Scientist: The target is GH15401 from Drosophila grimshawi, possibly one domain of it, and the starting binder is a nanobody.

Target sequence: MHARCMSTTGLSEELMNEAHKGKLPSDQTFKCFLHCMFDMFGLVDHNNDMHLDSLLEVLPPEIHPNIKKLADACDMKKGADGCDTVYQAVLCYLETDGAFIADAMNDLLG

Starting nanobody, numbered sequentially from its first residue: DVQLQASGGGSVQAGGSLRLSCVASQNIDDKWNFGWYRQVPGSQRERVALIVRKFIYLAGSVEGRFTISRDNAKNSIYLQMNNLKPEDSAVYYCRARLLREYWGQGTQVTVSS

Backbone model:
């Protein structure tokens, strides 16, 4: 998944390494990498609407409160485009439940 | 309850620097999530910087010029602002969150050309 989305978006290994160190790039390729990953998990649809609640169907019940909190707190305000919309959602998730999301971000970035 | 006291604002000419400080009334640790936001009158509050565990976000308009950091021993969060521009003029607010969110009172930054 990571290699496919890096290839599809043109995200450089340099920017990915910065993200692994914790510096979240504002580069369009990174935003579109996140969009690619979210799309593969069914968390964003073809209208670029976020569907974080889709995780409730596949994840253990003990983390459902975390997912519901994030879904409820992060309005579906659109960014400048689909990639930026996902990026802004991730920033909202970090603001809302940062400890939980930081662990998920490590997994997402590989 | 946590109180946040923001300070370090002021007037500076373009190209100058300021360091904003935000001091928490309780001990903070790495579980706490922090951010700096700014607002000009009549506009929505804008996200400037976040620090969440190892992850750091900086708005594109300030990337390369601003740095967010934390010093848990001093219960403090900082925003170092270099190469300031007139469009950086705003009231800057710090925000802290663990279970609930807390906001500082704001500190005015004014950058003249």
């Amino acid at each position: 998944m990571h290699a496919r989305c890096m290839s599809t978006t043109g995200l450089s290994e340099e920017l990915m390494n910065e993200a692994h160190k914790g510096k979240l790039p504002s580069d369009q390729t990174f935003k579109c990498f996140l969009h690619c990953m979210f799309d593969m998990f069914g968390l964003v649809d073809h209208n670029n609407d976020m569907h974080l609640d889709s995780l409730l169907e596949v994840l253990p019940p003990e983390i459902h409160p975390n997912i519901k909190k994030l879904a409820d707190a992060c309005d579906m305000k659109k960014g400048a485009d689909g990639c930026d919309t996902v990026y802004q959602a991730v920033l909202c998730y970090l603001e809302t439940d940062g400890a939980f999301i930081a662990d998920a971000m490590n997994d997402l970035l590989g | 309850d946590v109180q946040l006291q923001a300070s370090g604002g002021g007037s500076v000419q373009a190209g100058g620097s300021l360091r904003l400080s935000c001091v928490a009334s309780q001990n903070i640790d790495d579980k706490w999530n922090f951010g700096w936001y700014r607002q000009v009158p009549g506009s929505q509050r804008e996200r400037v910087a976040l620090i969440v565990r190892k992850f750091i976000y900086l708005a594109g308009s300030v990337e390369g010029r601003f740095t967010i950091s934390r010093d848990n021993a001093k219960n403090s969060i900082y925003l170092q602002m270099n190469n300031l521009k007139p469009e950086d003029s705003a009231v800057y607010y710090c925000r802290a969150r663990l279970l609930r969110e807390y906001w500082g009172q704001g500190t005015q930054v004014t950058v003249s050309s």

Every effect on binding here is a computational call, read from how a structure prediction model scored a modelled interface, not a measurement. The first round is a single CDR2 mutation, F55A. How does it do?

Colleague: It ranks far worse, so the template stays as it is. The binder's F55 sits among the target's G22, L24, A102, M105 and L109, a largely greasy pocket between a loop and a helix. With alanine the model no longer settles on a trustworthy pose. The likely reason is size: a lone methyl group cannot fill the space of an aromatic ring.

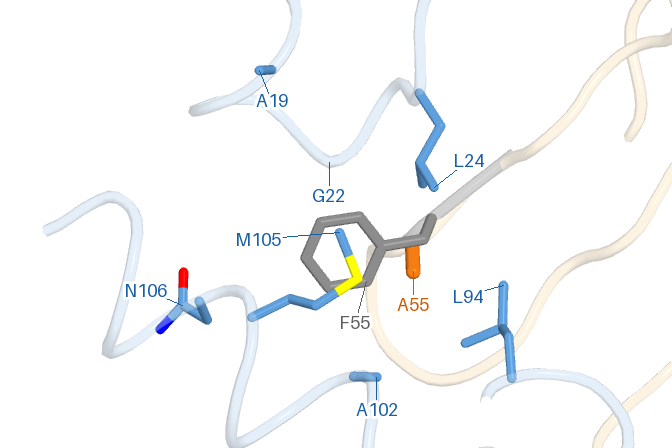
Close-up of F55A, with the old side chain gray, the new one orange and target residues including G22, L24, A102 and M105 in blue. In every panel, a dashed line is a polar contact in that particular model; some don't hold up in repeat predictions, and the text doesn't count them.

Scientist: Next come three mutations together: L50Q and R53K in CDR2, and R95P in CDR3. What happens?

Colleague: The trio is predicted to be severely damaging, and the template is kept. Before the change, L50 lies against the target's L91 and E95, R53 against A99 and A102, and the side chain of R95 hydrogen-bonds to the backbone of the target's E95. Afterwards the binder is not placed reliably. Proline has no side chain that could replace the arginine's hydrogen bond, which may contribute, but this round cannot separate the three.

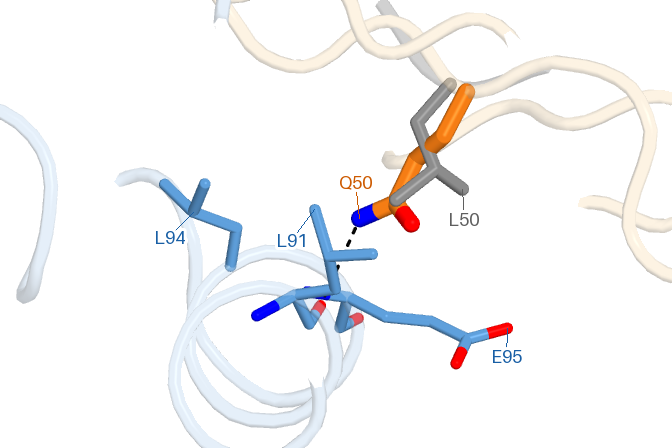
Close-up of L50Q beside the target's L91, L94 and E95.

Scientist: N33Y in CDR1, K54Y in CDR2 and R95W in CDR3?

Colleague: Computed binding goes down sharply; the template is unchanged. N33 only grazes the target, near L94 and D97 to A99. K54 does more: its side chain hydrogen-bonds to the backbone of H20 and to N106, and it rests on G22. R95 holds its bond to the backbone of the target's E95. The model has no dependable placement for the triple mutant. Perhaps bulky aromatics are poor stand-ins for two long, charged side chains, though which swap hurts most is unresolved.

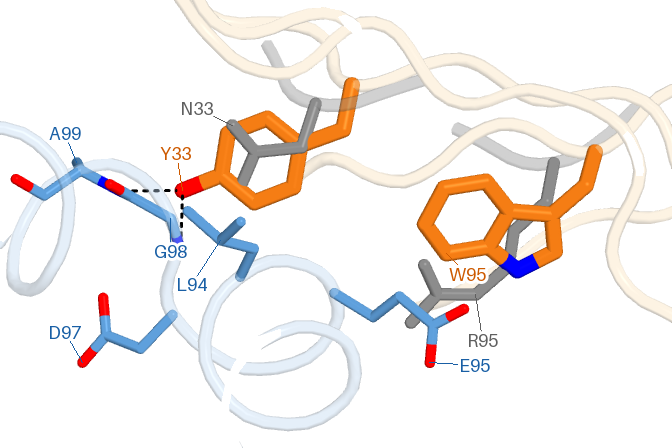
Close-up of N33Y and R95W near the target's L94, E95, D97, G98 and A99.

Scientist: Now three in CDR2: R53Q, F55M and Y57N.

Colleague: Far worse again, and nothing carries forward. R53 touches A99 and A102, F55 fills the pocket around L24 and M105, and Y57 lies on the target's Y87 and L91. None of the replacements can be located with confidence. Losing two aromatic rings at once is a plausible cause, since methionine is greasy but not aromatic and asparagine is polar. R53Q can't be judged from this set.

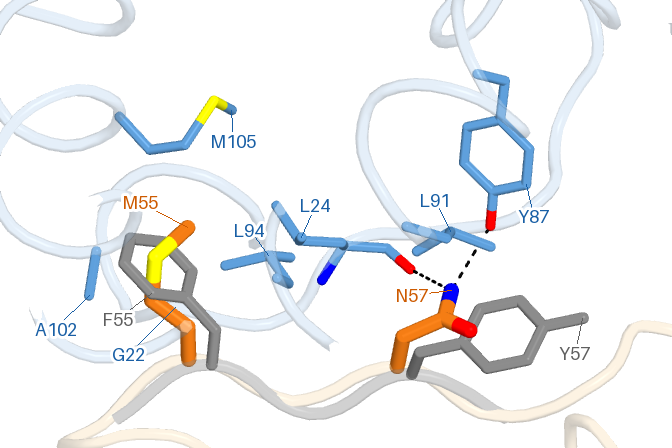
Close-up of F55M and Y57N, with the target's G22, L24, Y87, L91, A102 and M105 among the residues drawn.

Scientist: D29N, alone, in CDR1?

Colleague: It is predicted to be tolerated, ranking about level with the template, which is kept. Residue 29 has no lasting contact with the target as either aspartate or asparagine. Removing a charge that far from the interface would be expected to matter little.

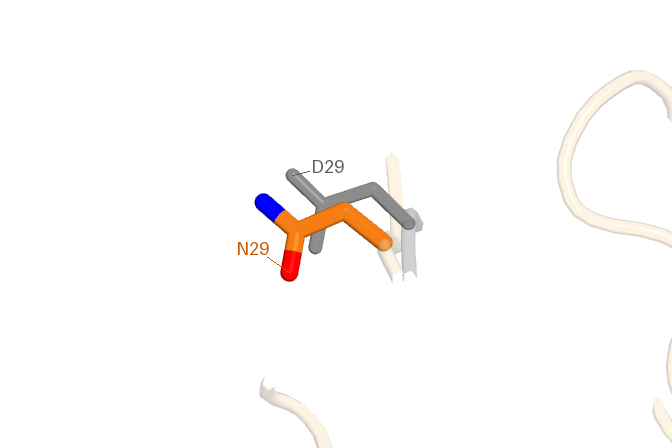
Close-up of D29N, with no target residue close enough to be drawn.

Scientist: And R53Q by itself?

Colleague: This one ranks better and becomes the template, so Q53 is carried forward. R53 lies on two small helix residues of the target, A99 and A102; Q53 keeps only A102. One contact fewer but a better rank suggests that an uncharged side chain suits this alanine surface more than a full positive charge. It also makes R53Q an unlikely culprit in the earlier failed trio.

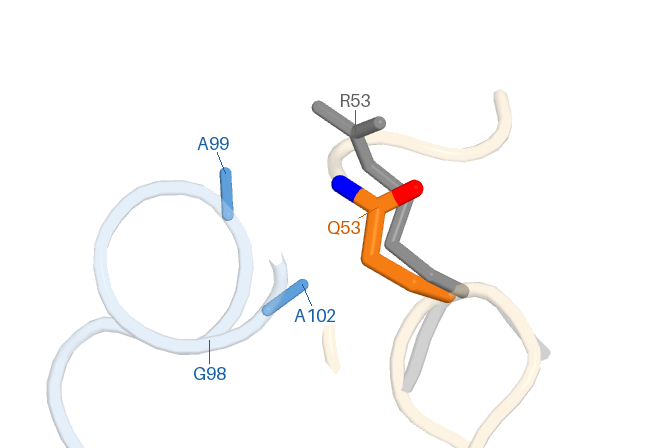
Close-up of R53Q near the target's G98, A99 and A102.

Scientist: On the template with Q53, try V52I and Y57L in CDR2 plus R95S in CDR3.

Colleague: Computed binding falls steeply, and the template stands. V52 nestles against the target's L94 and G98, Y57 covers Y87 and L91, and R95 bonds to the backbone of E95. The altered binder has no believable pose. Serine is probably too short to replace the arginine's reach, but the two CDR2 mutations could equally be to blame.

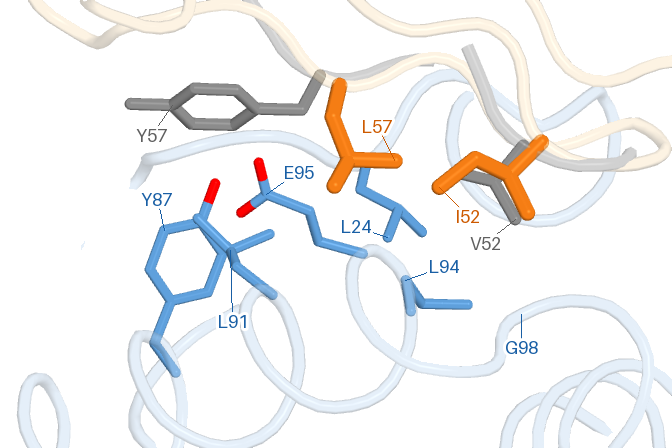
Close-up of V52I and Y57L beside the target's L24, Y87, L91, L94, E95 and G98.

Scientist: K31D, a single charge reversal in CDR1?

Colleague: It ranks worse, though not drastically, and is not kept. Lysine and aspartate both just brush the target's A99, so the contacts don't explain the drop.

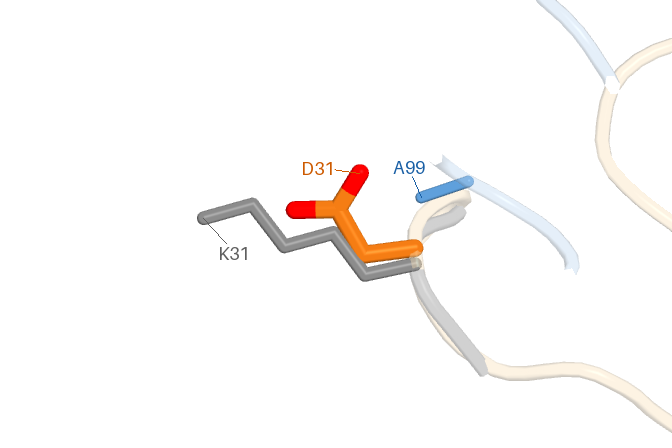
Close-up of K31D near the target's A99.

Scientist: K31L in CDR1, with K54R and I56P in CDR2?

Colleague: Strongly damaging, by prediction; the template is retained. K31 makes only a faint contact with A99. K54 has its bonds to N106 and the backbone of H20, while I56 pairs backbone to backbone with the target's G22 and L24. The model cannot seat the mutant convincingly. Proline lacks the backbone N-H of other residues, so I56P may well disturb that pairing, but it was not tested alone.

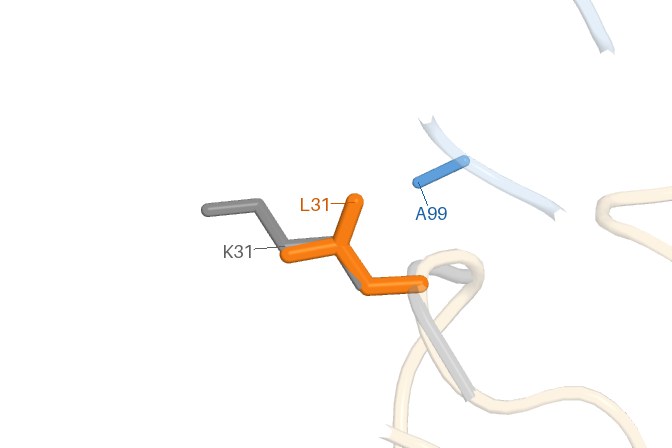
Close-up of K31L near the target's A99, with the variant laid onto the earlier design's pose.

Scientist: K31L again, now with Y57I in CDR2 and R95N in CDR3.

Colleague: Another far worse result, with no change of template. Y57 starts on Y87 and L91, and R95 on the backbone of the target's E95; the mutant's own contacts can't be read with any certainty. Asparagine can hydrogen-bond but is much shorter than arginine, which might cost that anchor. K31L has now appeared in two failures, always in company, so it remains unjudged.

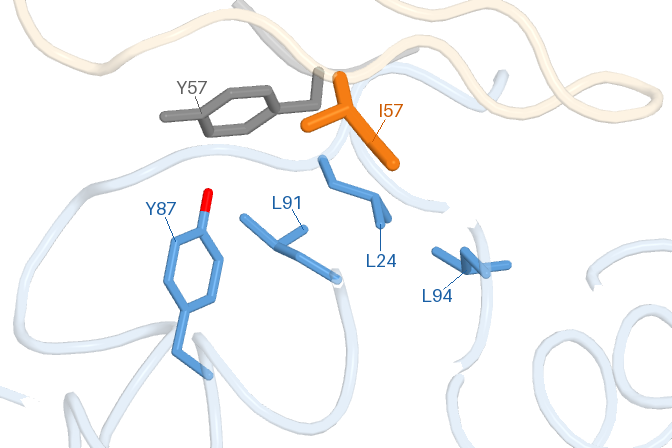
Close-up of Y57I beside the target's L24, Y87, L91 and L94.

Scientist: N33A and F34L in CDR1, with R97Q in CDR3?

Colleague: The set ranks better, and all three mutations join Q53 in the template. A33 now rests on the target's E95, where N33 only skimmed the surface. Residue 34 has no stable contact before or after. R97 sits near the target's K69, positive beside positive; Q97 removes that clash while keeping the side chain's hydrogen bond to the backbone of T96. Relief of repulsion is a reasonable explanation, but the gain belongs to the set. K31 also settles more firmly on A99.

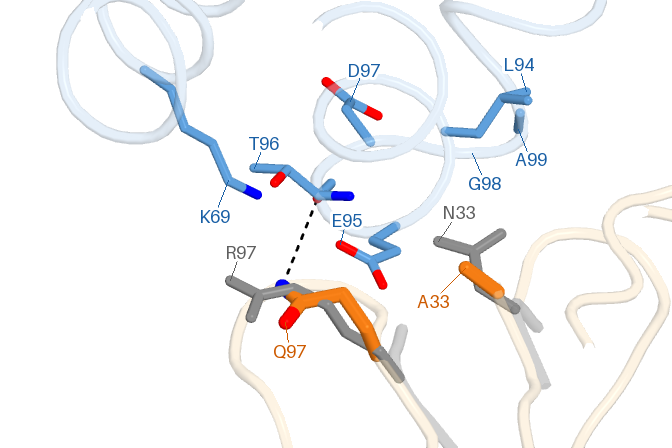
Close-up of N33A and R97Q, with the target's K69, E95, T96 and G98 among the residues drawn.

Scientist: With those in place, F55W and Y57W in CDR2, and L98I in CDR3.

Colleague: This is predicted to be badly damaging, so the template holds, even though the contact list grows. W55 reaches A19 and L109 and hydrogen-bonds to N106 and the backbone of A102; W57 adds L24 and a hydrogen bond to Y87. Meanwhile A33 loses E95, V52 loses L94, and I98 loses the slight touch L98 had. Perhaps the larger rings fit only by disturbing their neighbours. More contacts need not mean a better interface.

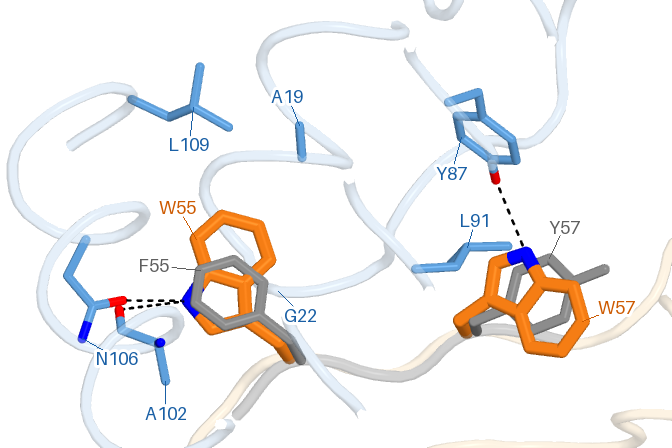
Close-up of F55W and Y57W, with the target's A19, G22, Y87, L91, A102, N106 and L109.

Scientist: K31D returns, this time with Y57V in CDR2 and L99R in CDR3.

Colleague: Together they are predicted to be advantageous, and all three enter the template. D31 stays against A99. V57 gives up the target's Y87 but keeps L91 and gains L24, while R99 merely grazes K69, as L99 did. Around them, L50 and F55 both pick up L94. A compact, greasy valine suits the leucines it meets, which may help. K31D ranked worse alone on an earlier template, so its effect seems to depend on its surroundings or to be outweighed here.

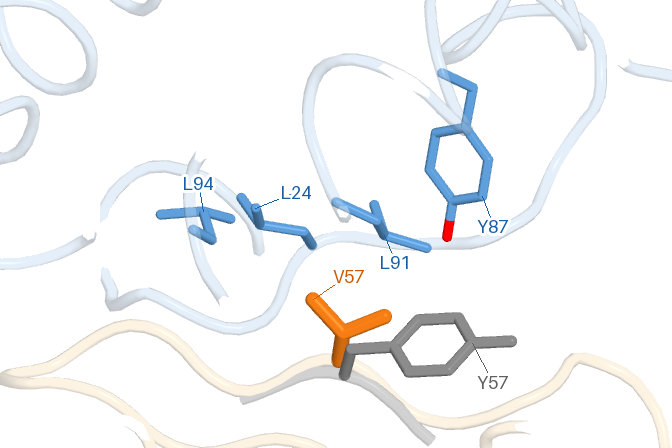
Close-up of Y57V beside the target's L24, Y87, L91 and L94.

Scientist: Three neighbours in CDR2 now: K54S, F55W and I56L.

Colleague: Far worse, and the template is untouched. S54 loses both of lysine's hydrogen bonds and has only glancing contact with K21, G22 and N106. W55 bonds to N106 but drops L24 and L94. L56 preserves the backbone pairing with G22 and L24, so that link is not what fails. Serine's short side chain probably can't span the distance lysine covers, though F55W is also under suspicion.

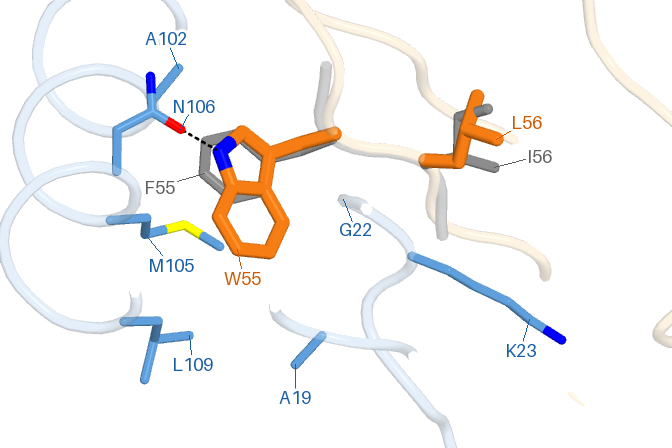
Close-up of F55W and I56L, with the target's A19, G22, K23, A102, M105, N106 and L109.

Scientist: F55Y, I56E and L58N, also all in CDR2?

Colleague: The set ranks worse, a plain drop rather than a collapse, and is left out. Y55 gains hydrogen bonds to N106 and its backbone but loses L94. E56 keeps the backbone pairing and lies against the target's K23, an apparently good charge match. N58 touches only S26, weakly. Elsewhere, K54 loses its bond to N106 and E63 its bond to the backbone of S26. Adding polarity to a greasy pocket may cost more than the new bonds return.

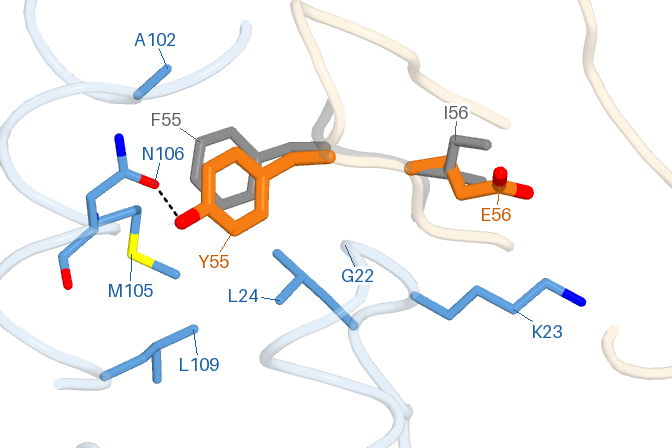
Close-up of F55Y and I56E, with the target's G22, K23, L24, A102, M105, N106 and L109.

Scientist: Last, A33R in CDR1, with F55L and I56M in CDR2.

Colleague: Computed binding drops heavily, and the template remains. A33 had rested on E95, F55 in its pocket, and I56 in its backbone pairing; the model offers no firm pose for the replacements. Leucine is greasy but lacks phenylalanine's flat ring, which may matter. Arginine near the acidic E95 might look attractive on charge alone, yet it doesn't rescue the set.

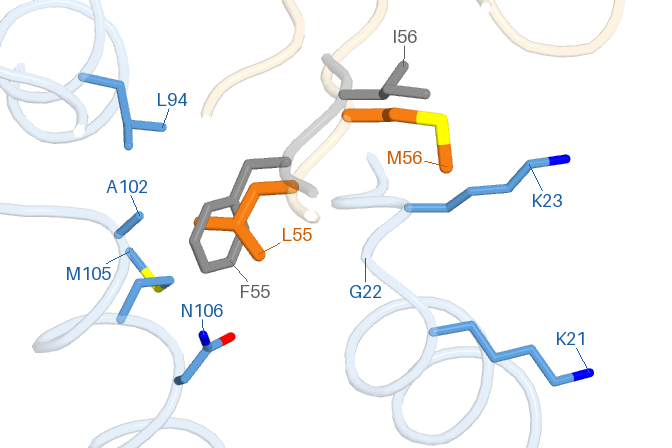
Close-up of F55L and I56M, with the target's K21, G22, K23, L94, A102, M105 and N106.

Scientist: So which design finishes on top?

Colleague: The template from the round with K31D, Y57V and L99R. It also carries R53Q, N33A, F34L and R97Q, and it ranks far better than the start.

Final nanobody: DVQLQASGGGSVQAGGSLRLSCVASQNIDDDWALGWYRQVPGSQRERVALIVQKFIVLAGSVEGRFTISRDNAKNSIYLQMNNLKPEDSAVYYCRAQLRREYWGQGTQVTVSS

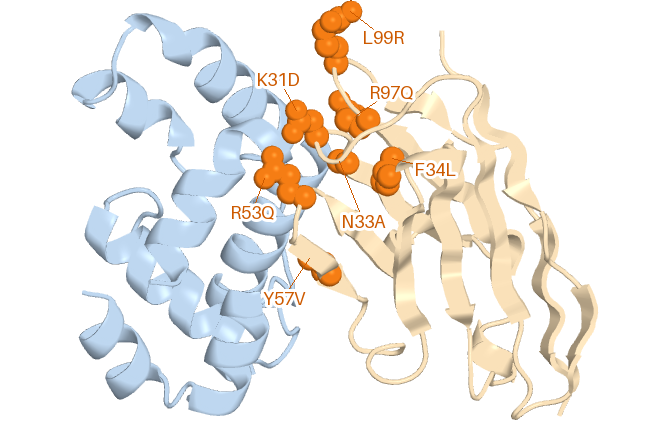
The whole final complex, with the target pale blue, the binder pale orange and the side chains that differ from the start as orange spheres.

Scientist: What does this target want from a binder?

Colleague: The predictions favor a CDR2 centred on phenylalanine at 55, in the pocket formed by G22, L24, L94, A102 and M105. Alanine fails there alone; methionine, leucine, tryptophan and tyrosine all appear in losing sets, so their individual costs are less certain.

Beside it, keep a long, positive lysine at 54 for H20 and N106. Keep the backbone pairing at 56, and be wary of proline there. Greasy L50 and V52 suit the helix around L94, though their replacements were tried only in groups. At 57, valine is in the best design; asparagine, leucine, isoleucine and tryptophan appear only in failed sets.

At 53, choose neutral glutamine over arginine. At 97, glutamine avoids placing a positive charge near K69, and small alanine at 33 fits against E95, but those two gains came as part of one set. Keep arginine at 95: proline, tryptophan, serine and asparagine all sit in sets that rank far worse. Y37 and R47 also engage the target's acidic E95, and E63 bonds with S26; none of these three was varied, so they are sensible to keep but unproven.

Above all, avoid trimming the ring at 55, and don't chase extra contacts with bulkier side chains: the tryptophan sets gain contacts and still rank far worse.